Minibinder design against a cupin type-2 domain-containing protein

The target is a bacterial cupin type-2 domain-containing protein, or one domain of it: MALKTLFAALAAATLLAPAAHADPMPENSNQKPVVRTVFDQLTNIPGKSLEAVTVSYPPGAKSGAHHHASSAFIMAYVISGAIRSQVEGEPARIYQAGETWQEAPGAHHTISENASATDHAELLAVFLIDTGDGPLTTDDVTEDEPPR

The starting design is an 89-residue minibinder with three helices: QARFATARELRAAGNRFARGAARYLGPEEAETFRDDVLRLFNNLIELAGGDGEDRPFRLLPDSDDDAEEFERRIERLEEESRRRYEEQQ

This is the structural model for those sequences.
């Protein structure tokens, strides 16, 4: 059911999110983005759910190439900072706060990273998905960097 | 410099999401789904603590007290969604 503990649980307290998101961490140049569930609900359409997560990118952070759940239609919305993103078959772009991109069901998300080495970035991802389909993201462990 | 998106921008994004999703739904489903999306995005704006359309949108709470209130609001929204789903069945 819903994962309502995202912010209240402070699960990220063990990780490293800087307390203010304002100061860059000294450090570890290989930090990974942090995903938190905001909302996971059924819809008026039987068999379809809406899920929303935030993805927090410390400076320089990158996700590996990945696919999402096969039924999921996704929109990412940049809350702050700037995210470099590429869905396979499209050019890579940098998205600023307020901008969005969408990913069709079955899309391969090949680049997802903070475009800044010094500033934090954050996005909201919203999924229309078949209820119970998952996992929301599956990393590519065998795929090389795709051509641009 | 690094700026935050605004509630107006988030509301516009919600409309964009609903239009994009409609391609993967039947026409009647797309209409009812649009209402779900608009409700979700309005609730996200409320969770960010803001009324004005030009306010910076911040979804993450700044303090432990804000985090507890944020979680309670999420729980209320999810319960409302569950009730609406049950009424549709």
């Amino acid at each position: 059911m819903a994962l309502k503990t995202l912010f209240a649980a402070l699960a990220a307290a063990t990780l490293l999110a800087p307390a203010a998101h304002a100061d860059p961490m000294p450090e570890n140049s290989n930090q990974k983005p942090v995903v938190r569930t905001v909302f996971d609900q059924l819809t008026n359409i039987p068999g379809k759910s809406l899920e929303a997560v935030t993805v927090s990118y410390p400076p320089g952070a990158k996700s590996g190439a990945h696919h999402h759940a096969s039924s999921a239609f996704i929109m990412a919305y940049v809350i702050s900072g700037a995210i470099r993103s590429q869905v396979e078959g499209e050019p890579a772009r940098i998205y600023q706060a307020g901008e969005t991109w969408q990913e069709a069901p079955g899309a391969h998300h090949t680049i997802s990273e903070n475009a800044s080495a010094t500033d934090h970035a954050e996005l909201l991802a919203v999924f229309l998905i078949d209820t119970g389909d998952g996992p929301l993201t599956t990393d590519d462990v065998t795929e090389d960097e795709p051509p641009r | 410099q690094a700026r935050f998106a605004t509630a107006r921008e988030l509301r516009a994004a919600g409309n964009r999401f609903a239009r994009g999703a409609a391609r993967y739904l039947g026409p009647e489903e797309a209409e009812t789904f649009r209402d779900d999306v608009l409700r979700l995005f309005n609730n996200l704006i409320e969770l960010a603590g803001g009324d004005g359309e030009d306010r910076p949108f911040r979804l993450l709470p700044d303090s432990d007290d804000d985090a507890e209130e944020f979680e309670r609001r999420i729980e209320r929204l999810e319960e409302e969604s569950r009730r609406r789903y049950e009424e549709q069945q």

The site is a largely hydrophobic surface of β-strands bordered by loops. Binder helix 1 lies over target Tyr77, Met75 and Phe73, helix 2 covers target Ile45, Leu50 and Val126, and helix 3 follows the target from Val38 to Asn44. All structures and outcomes here are computed predictions, with no experimental check. Each step makes mutations in the best binder so far, called the template.

Step 1 models F4A/A67R, which appears to leave predicted binding unaffected, so the template stays. Binder Phe4, in the N-terminal loop, rests on target Ile79 and Ser80, which alanine only grazes. In helix 3, Ala67 has no lasting contact, and arginine there brings a like charge near target Arg36. Both changes look unfavorable, yet the pair is tolerated.

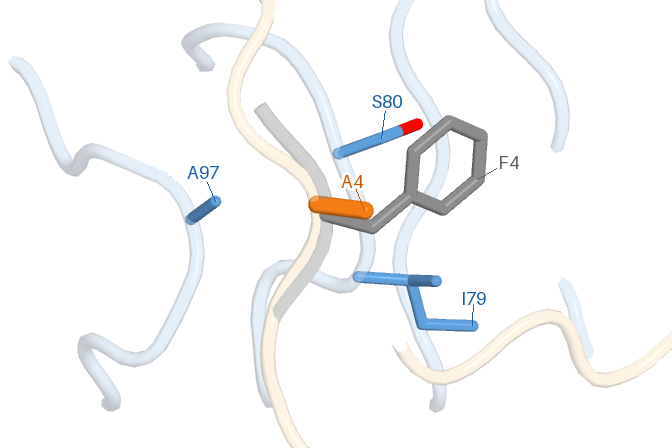
F4A beside target Ile79, Ser80 and Ala97, with the old side chain gray, the new one orange and target residues blue. Throughout, dashed lines are the polar contacts of just the one model drawn; the text goes by what most predictions agree on, which may be fewer bonds.

Carrying A67E/Y85R in step 2, the binder is predicted to bind like the template, which is retained. Glu67 forms a salt bridge with target Arg36, and Arg85, late in helix 3, leans on target Leu42 as tyrosine does. Binder Glu78 loses its hydrogen bond to the backbone of target Asp40, so gains and losses may cancel.

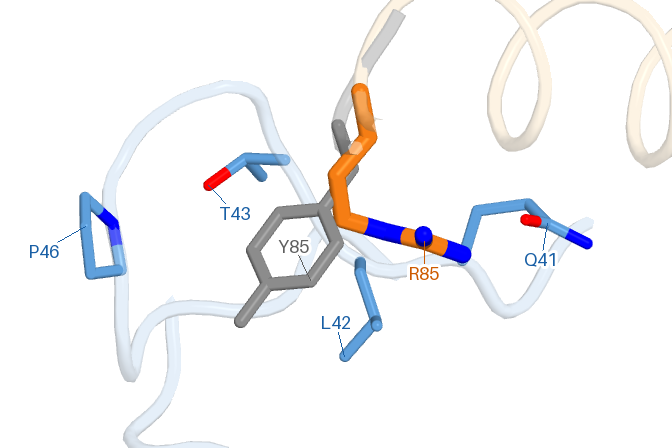
Y85R with target Gln41, Leu42, Thr43 and Pro46.

In step 3, the L10Y/F17E variant is predicted to perform far worse than the template and has no reliable bound arrangement. In the template's helix 1, Leu10 meets target Tyr77, and Phe17 sits among target Leu50, Phe73, Met75 and Val126. Burying a carboxylate in that oily patch is probably costly, though the larger Tyr10 may contribute.

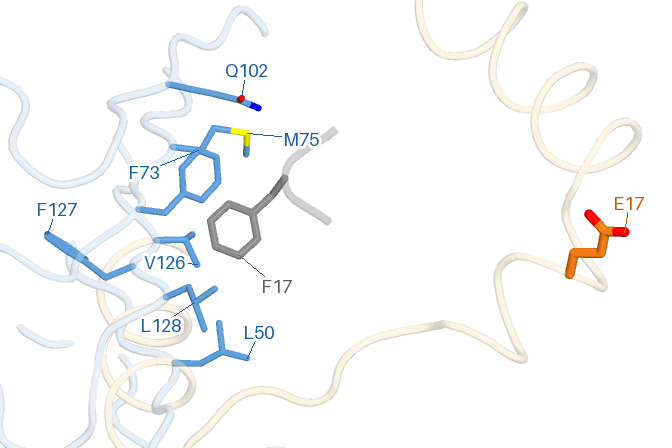
F17E laid onto the earlier design's pose, among target Leu50, Phe73, Met75 and Val126.

In step 4, the E9R/L10R variant's modeled engagement with the target fades sharply. Binder Glu9 and Leu10 normally hold the start of helix 1 against target Gly98 and Tyr77. Adjacent arginines may be too long and charged for that fit, but the variant cannot be placed well enough to tell.

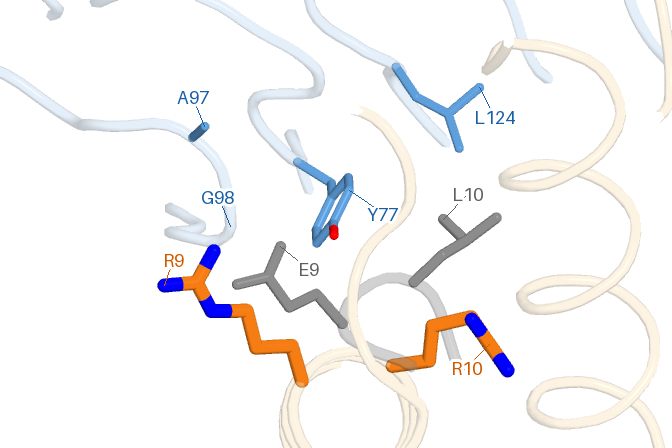
E9R/L10R near target Tyr77, Ala97, Gly98 and Leu124.

Between the template and the A21M/S81V variant of step 5, the better predicted binder is the template, by far. Its Ala21, in helix 1, tucks against target Phe73, while Ser81, in helix 3, hydrogen-bonds to the backbone of target Leu42. Methionine needs more room and valine lacks a hydroxyl. Either could matter, and there is no dependable model of the complex to separate them.

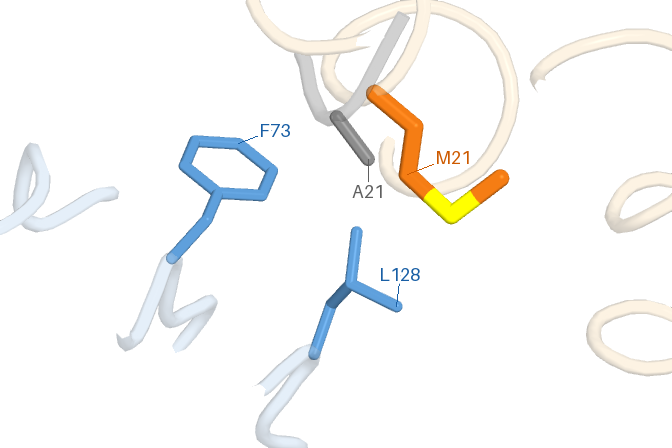
A21M beside target Phe73 and Leu128.

Step 6 models F17P/D36E, which appears to impair predicted binding severely and leaves the binder's placement uncertain. Proline removes the ring from the patch around target Phe73 and probably distorts helix 1. In helix 2, Asp36 hydrogen-bonds to the side chain and backbone of target Asn44, a geometry that the longer glutamate may not reproduce.

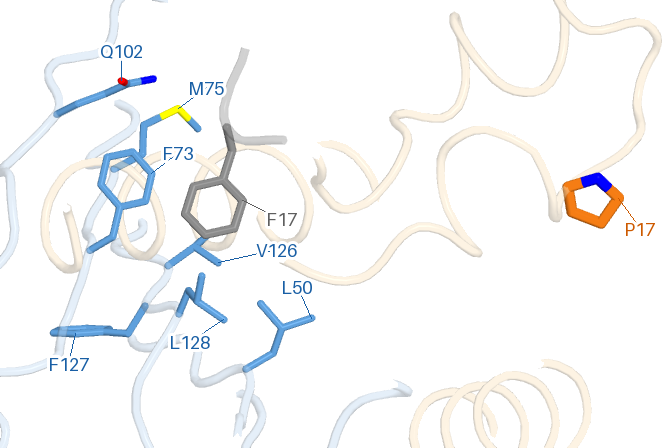
F17P laid onto the earlier design's pose, with target Leu50, Phe73, Met75 and Val126.

With P61F/L77F in step 7, the binder is expected to bind like the template, and neither mutation is kept. Loop position 61 makes no stable contact with either side chain. In helix 3, Phe77 reaches target Gln41 and Leu50 in place of Phe39, while binder Asp36 and Glu78 lose some hydrogen bonding. The extra bulk seems only to trade contacts.

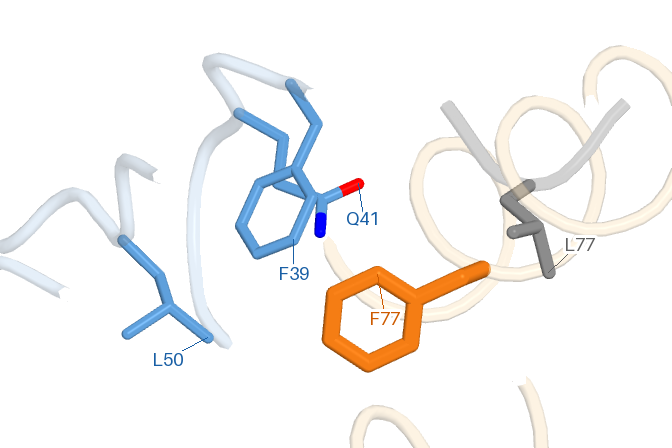
L77F with target Phe39, Gln41 and Leu50.

In step 8, the L40F/R58S variant is predicted to perform better than the template and replaces it. Binder Leu40, in helix 2, touches target Phe39 and Leu50. Phenylalanine keeps these and extends to target Asp40, Gln41, Glu51, Ala52 and Val126, although binder Ser81 loses its hydrogen bond. Loop position 58 has no lasting contact before or after. Fuller coverage of the strands by the broad ring is the likelier explanation, but the mutations are not tested separately.

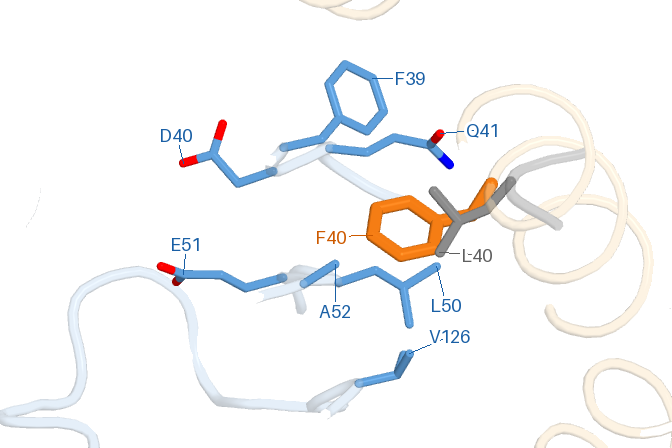
L40F among target Phe39, Gln41, Leu50, Ala52 and Val126.

In step 9, the R39D/L44K variant's engagement with the target is predicted to weaken. Both positions lie in helix 2. Arg39 only brushes target Gln41, and aspartate loses even that. Leu44 sits on target Ala52 and Leu124, a nonpolar spot that lysine leaves, plausibly because its charge needs water. The binder shifts, and its Ala5 parts from target Tyr77 and Ile79.

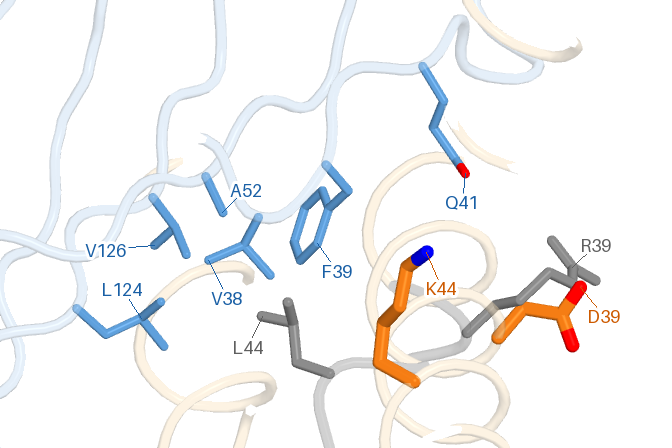
R39D/L44K with target Val38, Gln41, Ala52 and Leu124.

Of the template and the E29Q/E78Q variant in step 10, neither is the better predicted binder, so the template stands. Position 29 in helix 2 touches target Ile45 either way. In helix 3, Gln78 replaces a like-charge approach to target Asp40 with a hydrogen bond to its side chain. That tidier chemistry brings no overall gain, and binder Phe70 loses touch with target Arg36.

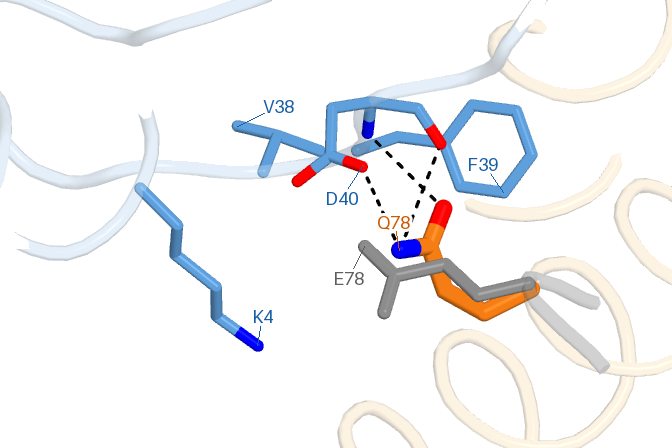
E78Q near target Lys4, Val38, Phe39 and Asp40.

Step 11 models L25V/E29K, which appears to leave computed binding unchanged and is not carried forward. In the loop after helix 1, Val25 keeps leucine's contact with target Ile45 but no longer reaches target Leu128. Lys29 still lies against target Ile45. Since glutamate, glutamine and lysine all serve at position 29, its charge probably matters little.

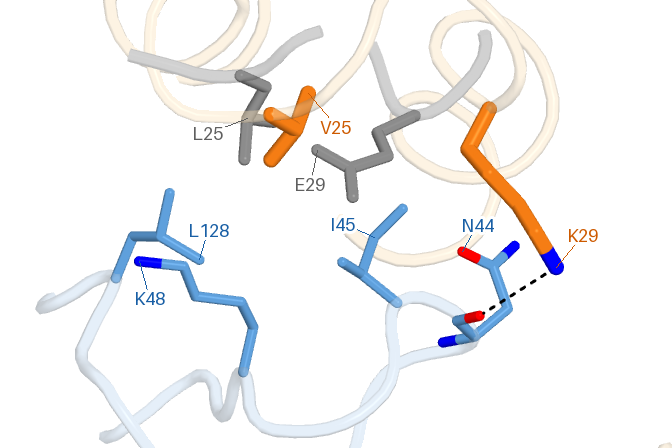
L25V/E29K with target Asn44, Ile45, Lys48 and Leu128.

Carrying L60I/S81N in step 12, the binder is predicted to bind better and becomes the template, with L40F/R58S retained. In the loop before helix 3, Ile60 adds target Thr54 to leucine's contact with target Glu122. Where Ser81 now only skims target Gln41 and Leu42, Asn81 packs against both and restores the hydrogen bond to the Leu42 backbone, perhaps through its longer reach. Binder Leu44 and Leu47 also settle on target Phe39, while binder Ala5 disengages. Either mutation, or both, could account for the gain.

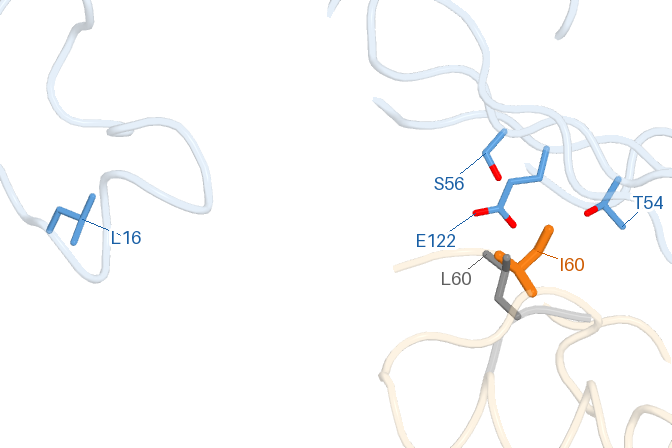
L60I beside target Leu16, Thr54, Ser56 and Glu122.

In step 13, the F4R/Y85R variant is predicted to perform worse than the template. Binder Phe4 is by now free of the target, whereas Arg4 hydrogen-bonds to target Ser80 and pairs with target Glu122. Arg85 stays on target Leu42 and pairs with target Asp40. These salt bridges may not repay the losses elsewhere: binder Leu59 and Ile60 leave target Ile79 and Thr54, and binder Glu78 loses its bond to the target backbone.

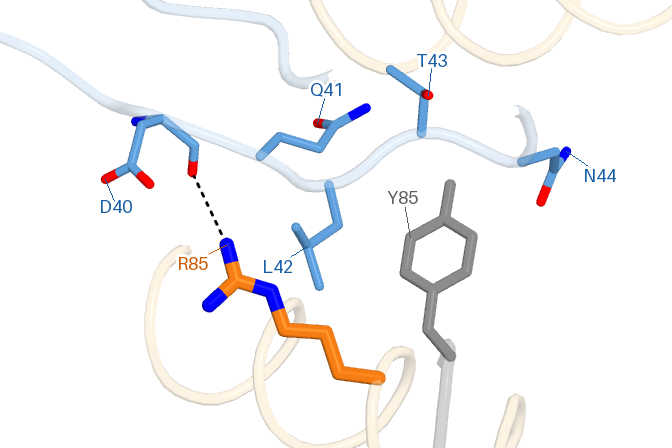
Y85R with target Asp40, Gln41, Leu42 and Asn44.

In step 14, the G26S/Y85R variant's predicted engagement with the target fades. Loop position 26 has no steady contact in either form, and Arg85 still meets target Leu42. Binder Leu59 and Ile60 lose the same contacts as in step 13. Glycine may suit the turn better, or tyrosine the packing, but the local contacts do not explain the decline.

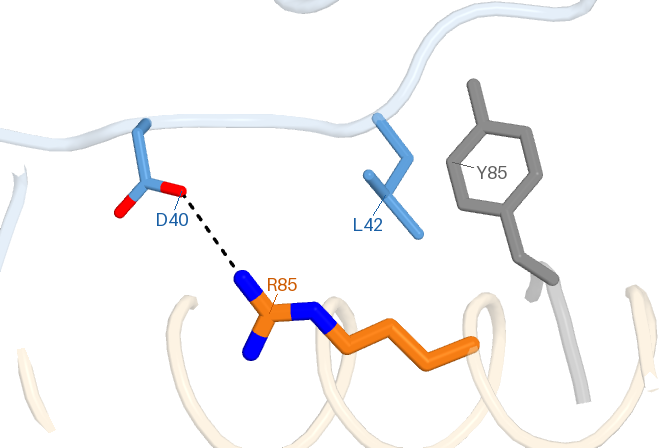
Y85R near target Asp40 and Leu42, with the old binder laid onto the new pose.

Between the template and the A21W/N81V variant of step 15, the template is by far the better predicted binder. Trp21 reaches beyond target Phe73 to Leu50 and Leu128, but binder Phe17 loses target Leu50 and Phe73, as though crowded out. Val81 touches target Phe39 and Gln41 and gives up the bond to target Leu42. As in step 5, bulk at 21 comes together with valine at 81, so their effects cannot be separated.

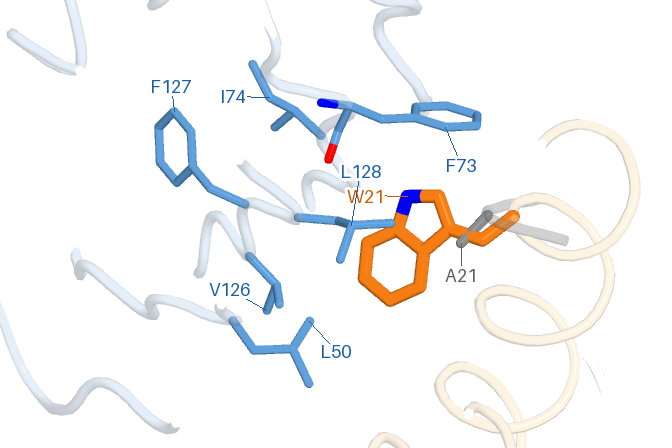
A21W among target Leu50, Phe73, Val126 and Leu128.

Step 16 models N43E/N81Y, which appears to impair predicted binding. Binder Asn43, in helix 2, rests on target Phe39 and hydrogen-bonds to target Gln41, and glutamate does neither. Tyr81 lies against target Phe39 and Gln41 without asparagine's bond to the Leu42 backbone, and binder Phe40 loses part of its packing. Compact amides seem to fit this strand better than these replacements.

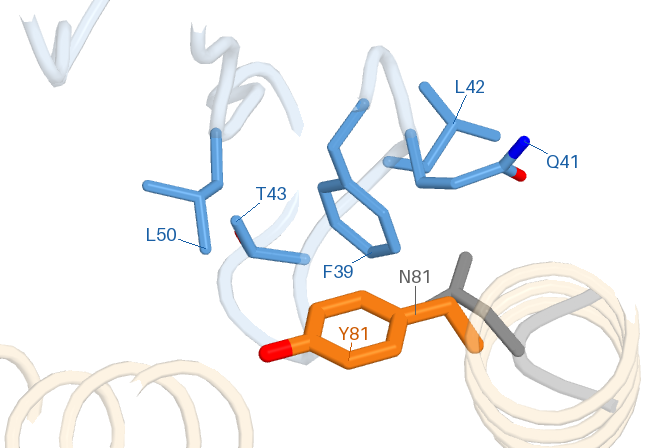
N81Y with target Phe39, Gln41, Leu42 and Leu50.

With D36F/Y85R in step 17, the binder is expected to bind far worse than the template. Phe36 adds packing on target Phe39 and Leu50 but forfeits aspartate's hydrogen bonds to target Asn44, and binder Phe17 and Phe33 both come off Leu50. Arg85 remains on target Leu42. Other variants with Y85R fare less badly, which points toward D36F without isolating it.

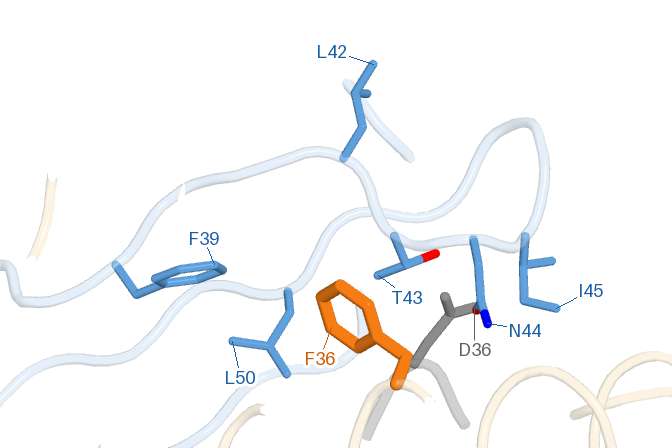
D36F beside target Phe39, Thr43, Asn44 and Leu50.

In step 18, the R3F/F41L form is predicted to perform worse than the template. Binder Arg3 lies along target Ser80 and Ala97, whereas Phe3 makes only a backbone hydrogen bond with target Gly81. In helix 2, Leu41 lacks phenylalanine's contact with target Val126, and binder Phe17 loses target Leu50 and Leu128. The ring at 41 may help support the surrounding hydrophobic cluster.

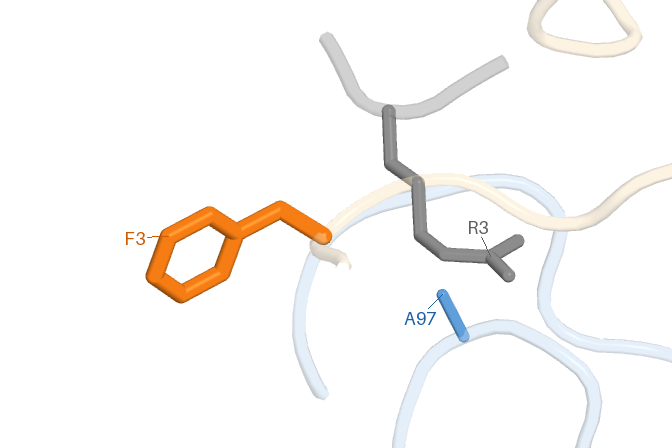
R3F beside target Ala97, with the old binder laid onto the new pose.

The best design overall is the L40F/R58S/L60I/S81N template from step 12, which has a confidently modeled interface and is predicted to bind far better than the start: QARFATARELRAAGNRFARGAARYLGPEEAETFRDDVLRFFNNLIELAGGDGEDRPFSLIPDSDDDAEEFERRIERLEEENRRRYEEQQ

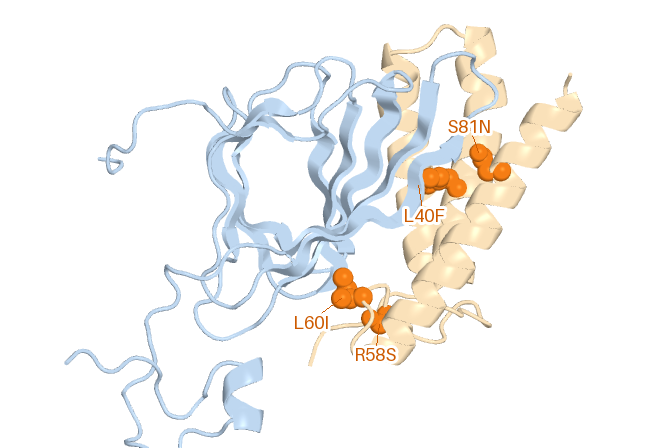
The final complex, with the target pale blue, the binder pale orange and the side chains of L40F/R58S/L60I/S81N as orange spheres.

The predictions favor a binder that covers the target's strands with a hydrophobic, largely aromatic cluster. Binder Phe17, Phe33, Phe40 and Phe41 together span target Leu50, Phe73, Met75, Val126 and Leu128. Around them, binder Leu10 meets target Tyr77, binder Leu44 meets target Phe39 and Leu124, and binder Ile60 reaches target Thr54 and Glu122. A small alanine at 21 appears to leave Phe17 the room it needs. Along target Gln41 to Asn44, the preference is for short polar side chains that can hydrogen-bond, namely binder Asp36, Asn43 and Asn81.

Because the mutations come in pairs, advice on single positions is an inference. The predictions favor avoiding charge at binder positions 10, 17 and 44, proline at 17, bulk at 21, nonpolar or aromatic replacements at 36 and 81 and, in the best design, arginine at 85. Positions 29 and 67 tolerate either charge. New salt bridges at the rim bring no net predicted gain here, and a larger side chain seems most useful where it extends the packing without displacing its neighbors.